# An antibody Fv against an AsnC/Lrp ligand-binding domain

A largely helical surface crowded with polar side chains poses a chemical problem. Its charges and amides are already well served by water, so a binder has to replace those interactions while finding nonpolar surface to cover. The target here presents such a site. It is an AsnC/Lrp ligand-binding domain-containing transcription regulator from the TACK group of archaea, and the sequence may represent just one domain.

Target sequence: MKAFVEIKIEAGANIERIIQLLRSTEGVKEAFAVTGHTDIIASVEASDLKGIADVVTQKIHAIKGIDNTETMVCVED

Starting Fv: VH: QVQLQQSGAELMKPGASVKISCKATGYTFTDHFMAWVKQRPGHGLEWIGEIYPKSGSTNYNEKFKGKATFTADTSSNTAYMQLSSLTSEDSAVYYCARGASRNLAMDYWGQGTTLTVSS VL: DIQMTQTTSSLSASLGDRVTISCRASQDIPSALNWYQQKPDGTVKLLIYYAKKLASGVPSRFSGSGSGTDYSLTISNLEQEDIATYFCQQNLAIPDTFGGGTKLEIK

Predicted complex (target, then binder):
């Protein structure tokens, strides 16, 4: 199961460090700084929807400097 | 092969400033952060901070703000740490260490630079 | 700041032994934990990153375990070259912090 996570970071947070922490996080496959309404797009993989939610709530949100996230679960492969 | 070559040992007087260099070879300097670590005898390791050479962005341990200043010269692939207003508490071995490309682990370390501050 | 504690400051073991070095964080650090080896000559090497992942070129007799606040480094089948001080480090939050180190001696 695959999802994309839009990540906004807190003002003054170091985006380069947050991207490296995301890339080292189990379940996170990719993370990129992006232009537009959000700061980072990450890809997340897990076996089921609960696994996706656990990566986001327990691992991604543990990273200092993350303001909020929005998770978009892929509806197809 | 990745190598970080630090400048040599320094003997300094209190109140002076010193600049320690860390020359990187064997990889793309701008693709990896450079961290600086302090080790006093018997005190273990203390993270001073890091620099991202591509952007020049830095993160400092609050304990070292005003003490340490990082710069990076991408034309010479060299990171620098300046320590100001030296005291005996600054006597230590200082390491530079490269960040891995996909995590914040420090995968290659310099040989260390011994700083002695004495009156 | 996140405090990292290695309660064992020195450890003595025999060649071929299995040893476990403990590291505890003052708060949850969801596997944002690395292990380093510092040889007596001062050279430092990454052993384990993200709590369990083996760094390139590191022998498989090294392994990491743990989660949350409690982490361990295990060295199986101790060799003479394993004489070193071992440090844990968290990299979840600035400032990064190290444990006090565990010195391993071979008797």

Numbering runs sequentially along each chain and follows no antibody scheme. All structures and outcomes below are model predictions, untested by experiment.

In the starting complex, the target's Arg17 forms salt bridges with heavy-chain Glu50 and light-chain Asp96. CDR-H2 meets the target's Asn14 and Glu16, CDR-H3 lies along the helix from Arg17 to Ser24, and the light chain also reaches Thr25, Glu26, Ala62 and Ile63. Each mutant is made from the best design so far, called the reference, and compared with it.

## CDR-H2 beside the target's Asn14 and Glu16

In the heavy-chain Y52E mutant, binding is predicted to be weaker than in the reference. Tyr52 packs against the target's Glu16, whereas the glutamate mutant has no reliable modelled pose. Replacing an aromatic ring with a carboxylate probably costs packing and brings like charges together.

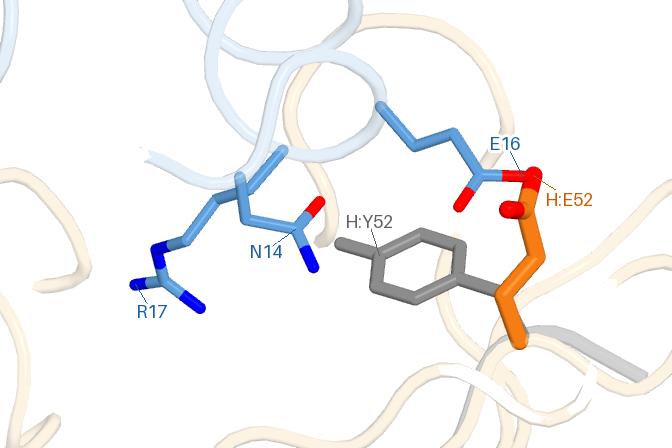
Heavy-chain Y52E laid onto the reference pose near target Asn14, Glu16 and Arg17, with the old side chain gray, the new one orange and target residues blue. In every panel, a dashed line is a polar contact in that particular model; a bond that most other predictions lack is treated as absent in the text.

Predicted affinity for heavy-chain Y52V is reduced. The model again fails to settle on a complex. Valine carries no charge, so repulsion cannot be the only way to upset this position; its short, branched side chain probably cannot cover the target's Glu16 as the ring does.

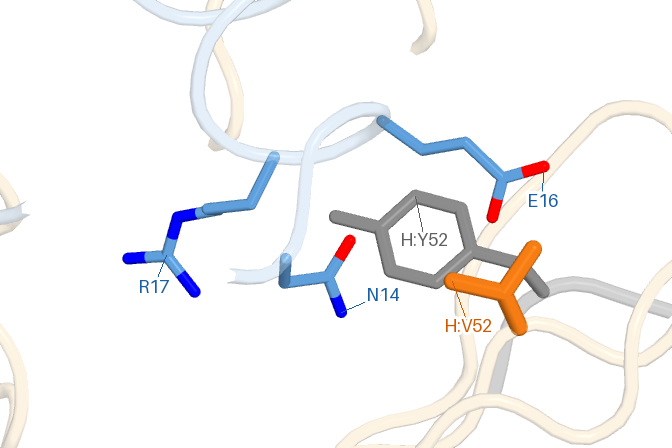
Heavy-chain Y52V with target Asn14, Glu16 and Arg17.

Given heavy-chain T58S, the mutant is expected to roughly equal the reference in binding. Threonine and serine both only graze the target's Asn14, so the missing methyl group seems to matter little. The reference keeps Thr58.

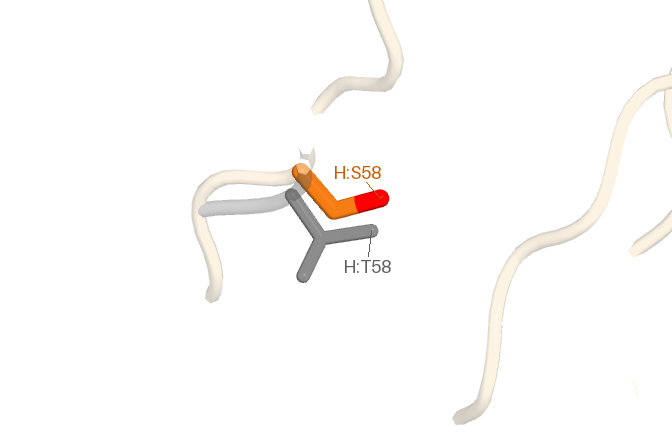
Heavy-chain T58S, with no target residue close enough to be drawn.

With heavy-chain S57D, modelled binding is about as strong as in the reference. Ser57 hydrogen-bonds to the target's Asn14, while aspartate only brushes it. Heavy-chain Ser55 also loses its bond to Glu16, heavy-chain Asn59 its packing on Asn14, and light-chain Asn91 its backbone bond to Arg17. The contacts do not explain why these losses cost so little. Ser57 stays.

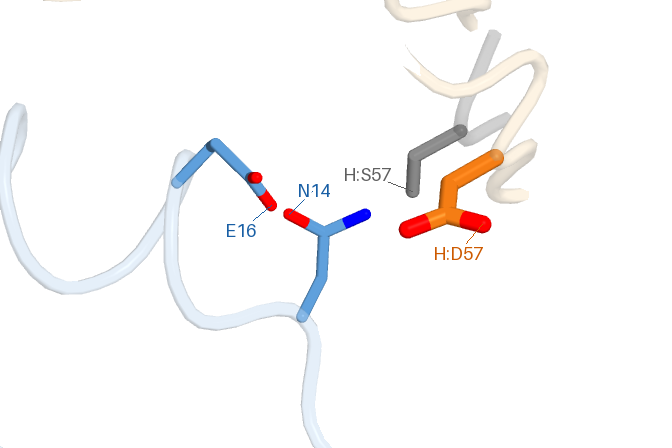
Heavy-chain S57D with target Asn14 and Glu16.

## CDR-L3 and CDR-H2 around the target's Arg17

Computed affinity for light-chain D96G is lower. Asp96 in CDR-L3 forms a salt bridge with the target's Arg17, and with glycine no dependable pose emerges. The mutation removes a counter-charge for the arginine and may also loosen the loop.

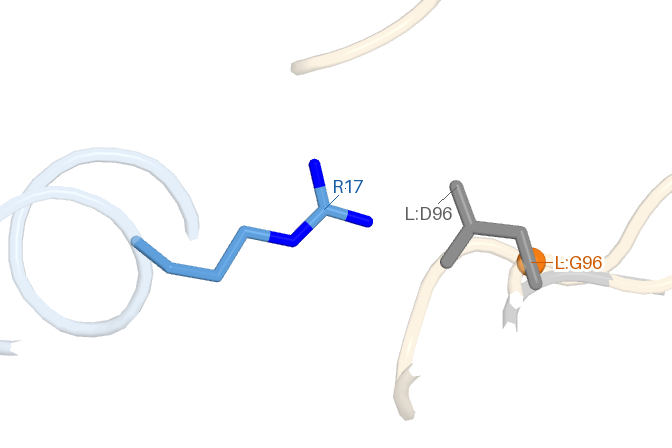
Light-chain D96G with target Arg17.

Heavy-chain Y52D is expected to fall short of the reference in binding. The ring that rests on the target's Glu16 gives way to a short acid, and the mutant's placement is uncertain. Glutamate, valine and aspartate all lack tyrosine's broad, flat face, which is the simplest explanation for their shared outcome.

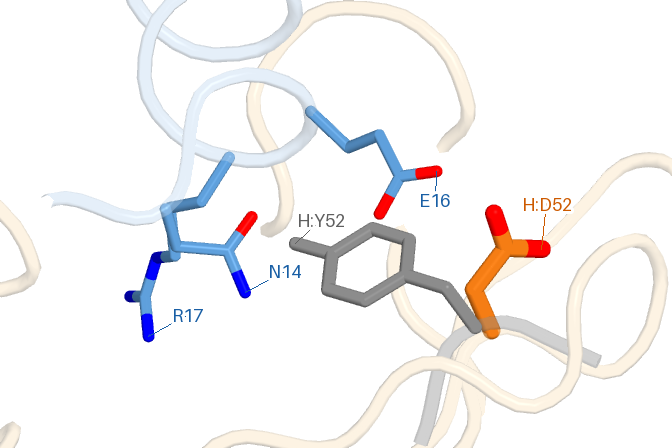
Heavy-chain Y52D with target Asn14, Glu16 and Arg17.

In the heavy-chain N59F mutant, the predicted association is weaker than in the reference. Asn59 packs against the target's Asn14, but phenylalanine yields no trustworthy complex. A bulky ring unable to make conventional hydrogen bonds may be a poor neighbour for this polar loop residue.

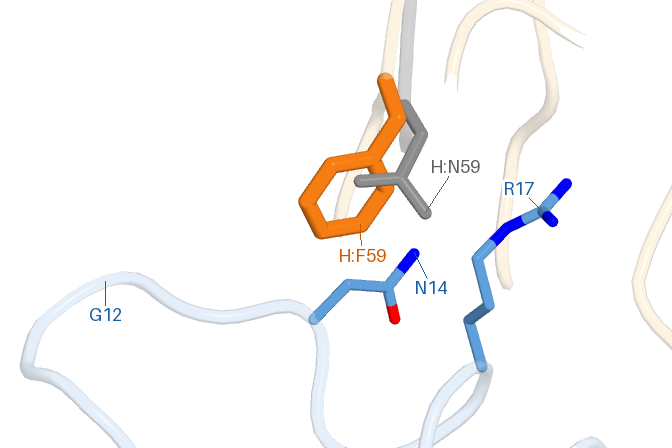
Heavy-chain N59F with target Gly12, Asn14 and Arg17.

## CDR-H3, CDR-L3 and CDR-H2 along the helix

Predicted affinity for heavy-chain N103S is improved. Asn103 in CDR-H3 packs on the target's Ser24, whereas Ser103 hydrogen-bonds through its backbone to Gln20. Heavy-chain Ala100 gains a backbone bond to Gln20 too, and heavy-chain Arg102 bonds to the backbone of the target's Lys29, although light-chain Leu92 loses its packing on Ile63. The smaller side chain plausibly lets the loop settle with its main chain facing the glutamine amide. This mutant becomes the reference.

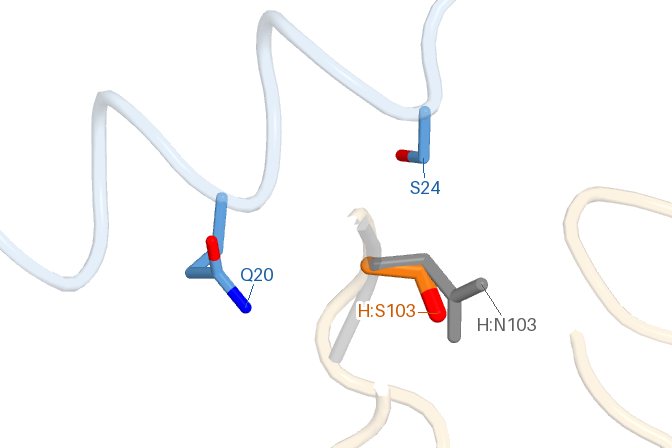
Heavy-chain N103S with target Gln20 and Ser24.

Given light-chain I94K, binding is expected to fall far below that of the reference. Ile94 packs against the target's Arg17, and the lysine mutant cannot be placed with confidence. A positive charge here probably repels the arginine and may compete for its acidic partners.

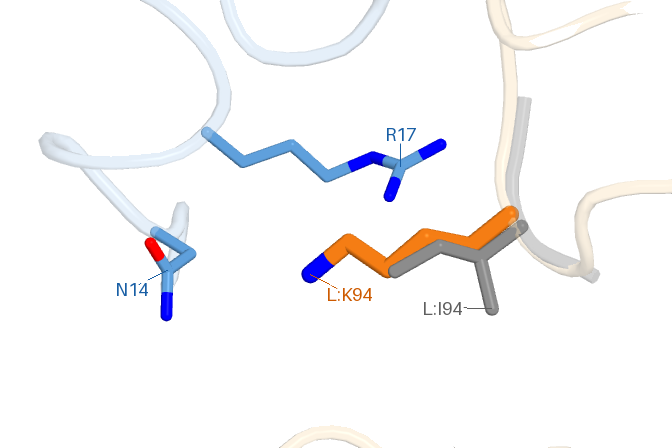
Light-chain I94K laid onto the reference pose near target Asn14 and Arg17.

In the heavy-chain S57P mutant, modelled binding is much weaker than in the reference. Ser57 hydrogen-bonds to the target's Asn14, while proline leaves the pose unresolved. Aspartate gives up the same bond at little cost, so the likelier cause is proline's constrained backbone and missing amide hydrogen, which could distort CDR-H2.

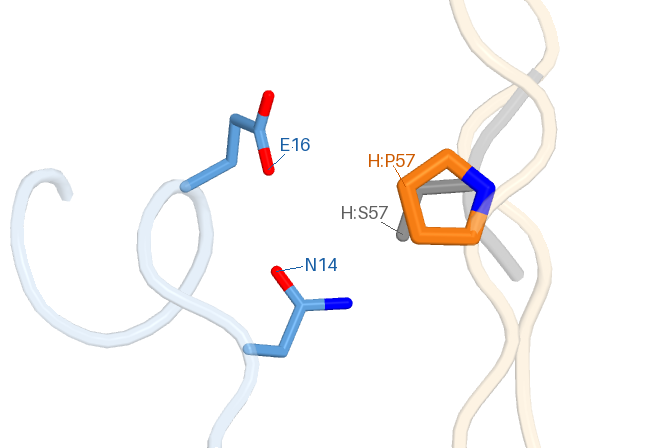
Heavy-chain S57P with target Asn14 and Glu16.

Computed affinity for heavy-chain Y52W is greatly improved. In the current reference, Tyr52 packs on the target's Glu16 and Arg17; tryptophan keeps both and extends to Gln20. Heavy-chain Ser101 gains a backbone bond to Gln20, while heavy-chain Ser57 and Asn59 lose their contacts with Asn14. The larger ring probably covers more of the nonpolar stems of these long polar side chains, consistent with the poor showing of smaller residues here. The reference now carries N103S and Y52W.

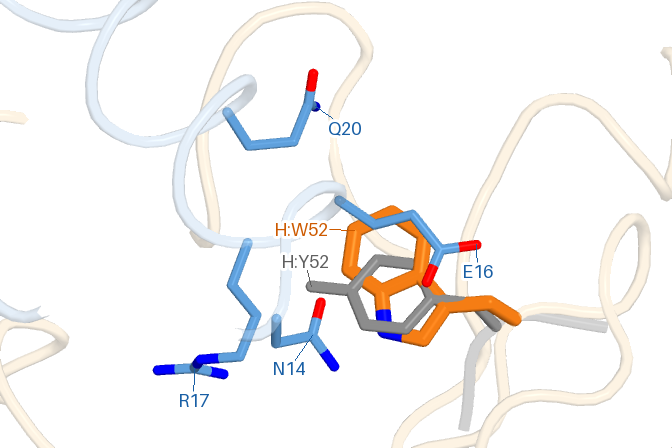
Heavy-chain Y52W with target Asn14, Glu16, Arg17 and Gln20.

## The light-chain face

Given light-chain A32F, the mutant is expected to surpass the reference in binding. Ala32 in CDR-L1 has no persistent contact with the target, but phenylalanine reaches the target's Leu21 and Ile63. The ring appears to fill unused space and shield these aliphatic side chains from water. A32F joins the two heavy-chain mutations in the reference.

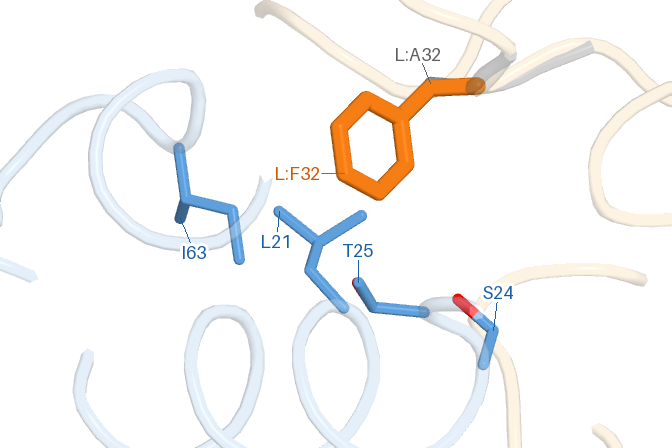
Light-chain A32F with target Leu21, Ser24, Thr25 and Ile63.

In the light-chain I94L mutant, predicted binding is about as strong as in the reference. Both isomers pack against the target's Arg17. Taken with the lysine result, this suggests that nonpolar character matters more than where the side chain branches. Ile94 is retained.

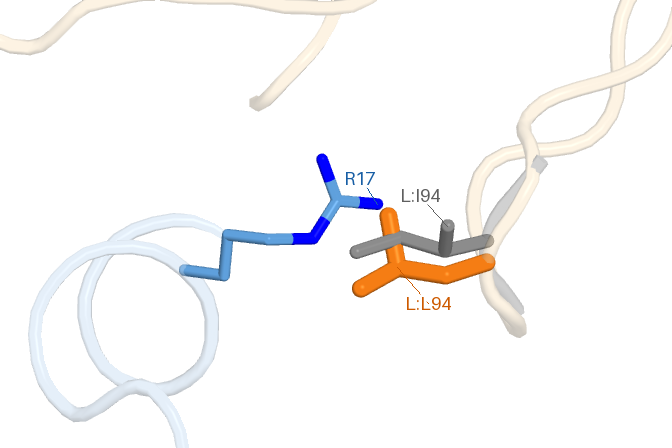
Light-chain I94L with target Arg17.

## CDR-H3 and CDR-L3 at the target's Gln20 and Arg17

Modelled affinity for heavy-chain S103Y is severely compromised. Ser103's backbone bond to the target's Gln20 is replaced by packing on Ser24, the contact that the original asparagine makes. Heavy-chain Leu104 gains a backbone bond to Ser24, but heavy-chain Arg102 loses its packing and hydrogen bond with Arg23 and its main-chain bond with Ser24. The ring seems to push the loop out of its close fit.

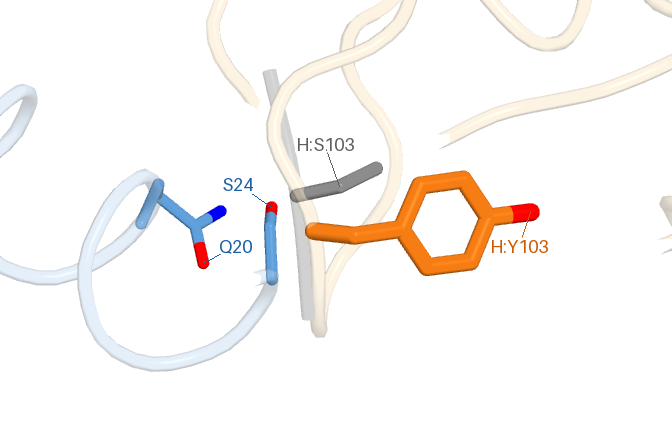
Heavy-chain S103Y with target Gln20 and Ser24.

Heavy-chain S103Q is expected to bind far less well than the reference. Glutamine keeps the backbone bond to the target's Gln20 and adds packing on Ser24. However, heavy-chain Ala100 and Ser101 lose their bonds to Gln20, and heavy-chain Arg102 loses its bond to the Arg23 backbone. Contacts return elsewhere, from heavy-chain Ser57 to Asn14, light-chain Tyr50 to the Glu26 backbone and light-chain Leu92 to Ile63, but apparently cannot offset the disturbance to CDR-H3.

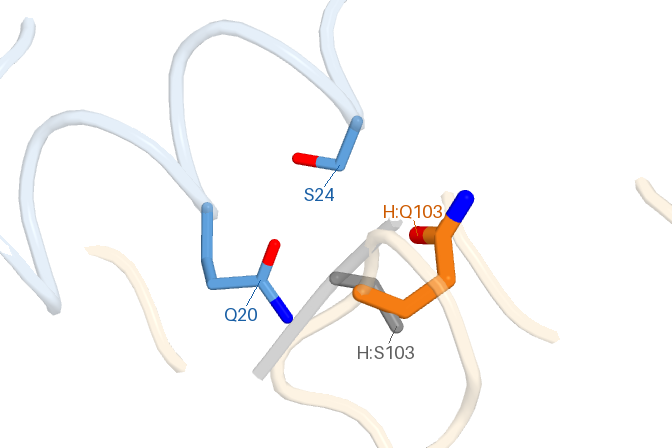
Heavy-chain S103Q with target Gln20 and Ser24.

In the heavy-chain S103T mutant, computed binding is weaker than in the reference. The backbone bond to the target's Gln20 persists, heavy-chain Glu50 adds packing on Arg17, and light-chain Tyr50 bonds to the Glu26 backbone. These contacts do not account for the decline, though threonine's branching could strain the loop.

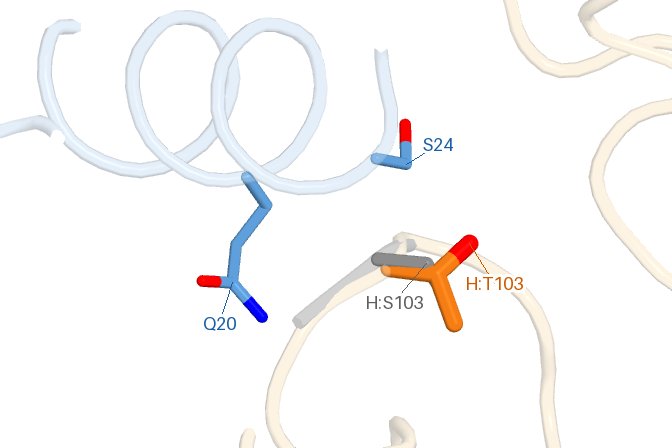
Heavy-chain S103T with target Gln20 and Ser24.

Predicted affinity for light-chain D96L is sharply reduced. The salt bridge to the target's Arg17 becomes a glancing contact. Light-chain Tyr50 gains a bond to the Glu26 backbone, but heavy-chain Ala100 and Ser103 lose their bonds to Gln20, and heavy-chain Arg102 stops packing on Arg23. Since both glycine and leucine fare worse than aspartate, the charge probably matters, and may help position the whole Fv on the helix.

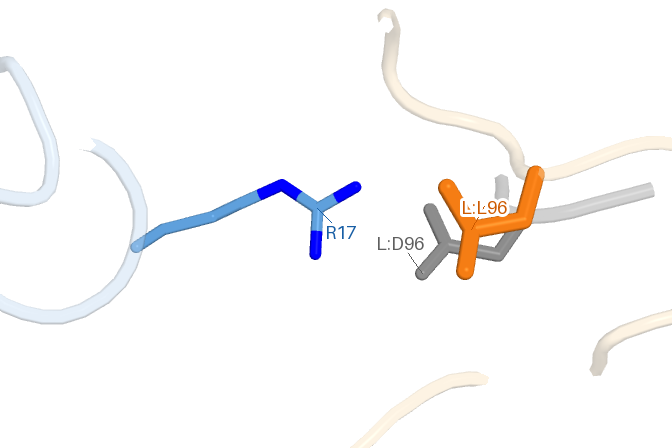
Light-chain D96L with target Arg17.

Given heavy-chain S103G, the mutant is expected to fall short of the reference in binding. Glycine keeps the backbone bond to the target's Gln20 and adds one to that residue's main chain. Heavy-chain Glu50 and light-chain Tyr50 gain the same contacts as with threonine. However, heavy-chain Arg102 loses its main-chain bond with Ser24, and light-chain Asn91 its bond to Arg17. Small size alone is apparently not enough, perhaps because glycine leaves the loop too flexible.

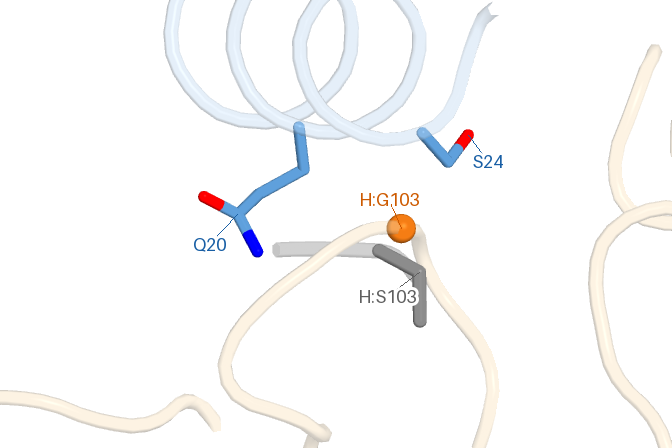
Heavy-chain S103G with target Gln20 and Ser24.

## The resulting interface

The best design overall carries heavy-chain Y52W and N103S with light-chain A32F. It is predicted to bind far better than the starting Fv, and its interface is modelled with confidence.

Final Fv: VH: QVQLQQSGAELMKPGASVKISCKATGYTFTDHFMAWVKQRPGHGLEWIGEIWPKSGSTNYNEKFKGKATFTADTSSNTAYMQLSSLTSEDSAVYYCARGASRSLAMDYWGQGTTLTVSS VL: DIQMTQTTSSLSASLGDRVTISCRASQDIPSFLNWYQQKPDGTVKLLIYYAKKLASGVPSRFSGSGSGTDYSLTISNLEQEDIATYFCQQNLAIPDTFGGGTKLEIK

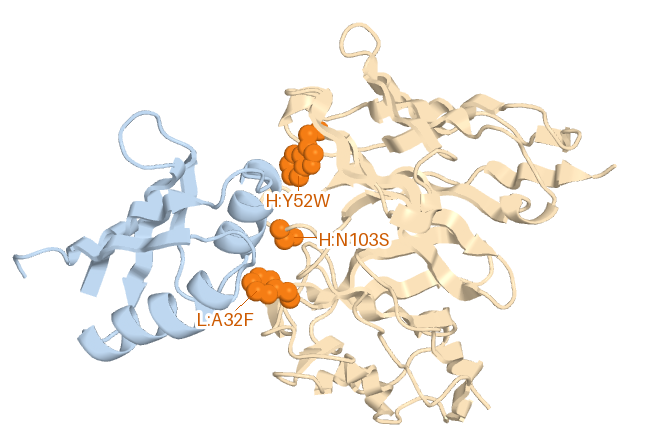
The whole final complex, with the target pale blue, the binder pale orange and side chains that differ from the start shown as orange spheres.

## What this target wants from a binder

The predictions favor surrounding the target's Arg17 with acidic partners and nonpolar packing. Light-chain Asp96 and heavy-chain Glu50 supply the charges, although only Asp96 is probed by mutation. Isoleucine or leucine suits light-chain position 94.

They also favor aromatic rings in specific places: tryptophan at heavy-chain position 52, across the target's Glu16, Arg17 and Gln20, and phenylalanine at light-chain position 32, against its Leu21 and Ile63.

The target's Gln20 is best met by the CDR-H3 backbone at Ala100, Ser101 and Ser103, with serine preferred over every other residue tried at position 103. Alongside, heavy-chain Arg102 engages the backbone of the target's Arg23, Ser24 and Lys29, heavy-chain Leu104 packs on the helix, and light-chain Tyr50 and Lys53 meet Ser24 and Glu26. These supporting positions are not varied.

Near the target's Asn14, modest polar changes at heavy-chain positions 57 and 58 make little predicted difference. On the heavy chain, the predictions argue against small or acidic residues at 52, proline at 57, phenylalanine at 59, and either glycine or added bulk at 103. On the light chain, they argue against lysine at 94 and against removing the carboxylate at 96.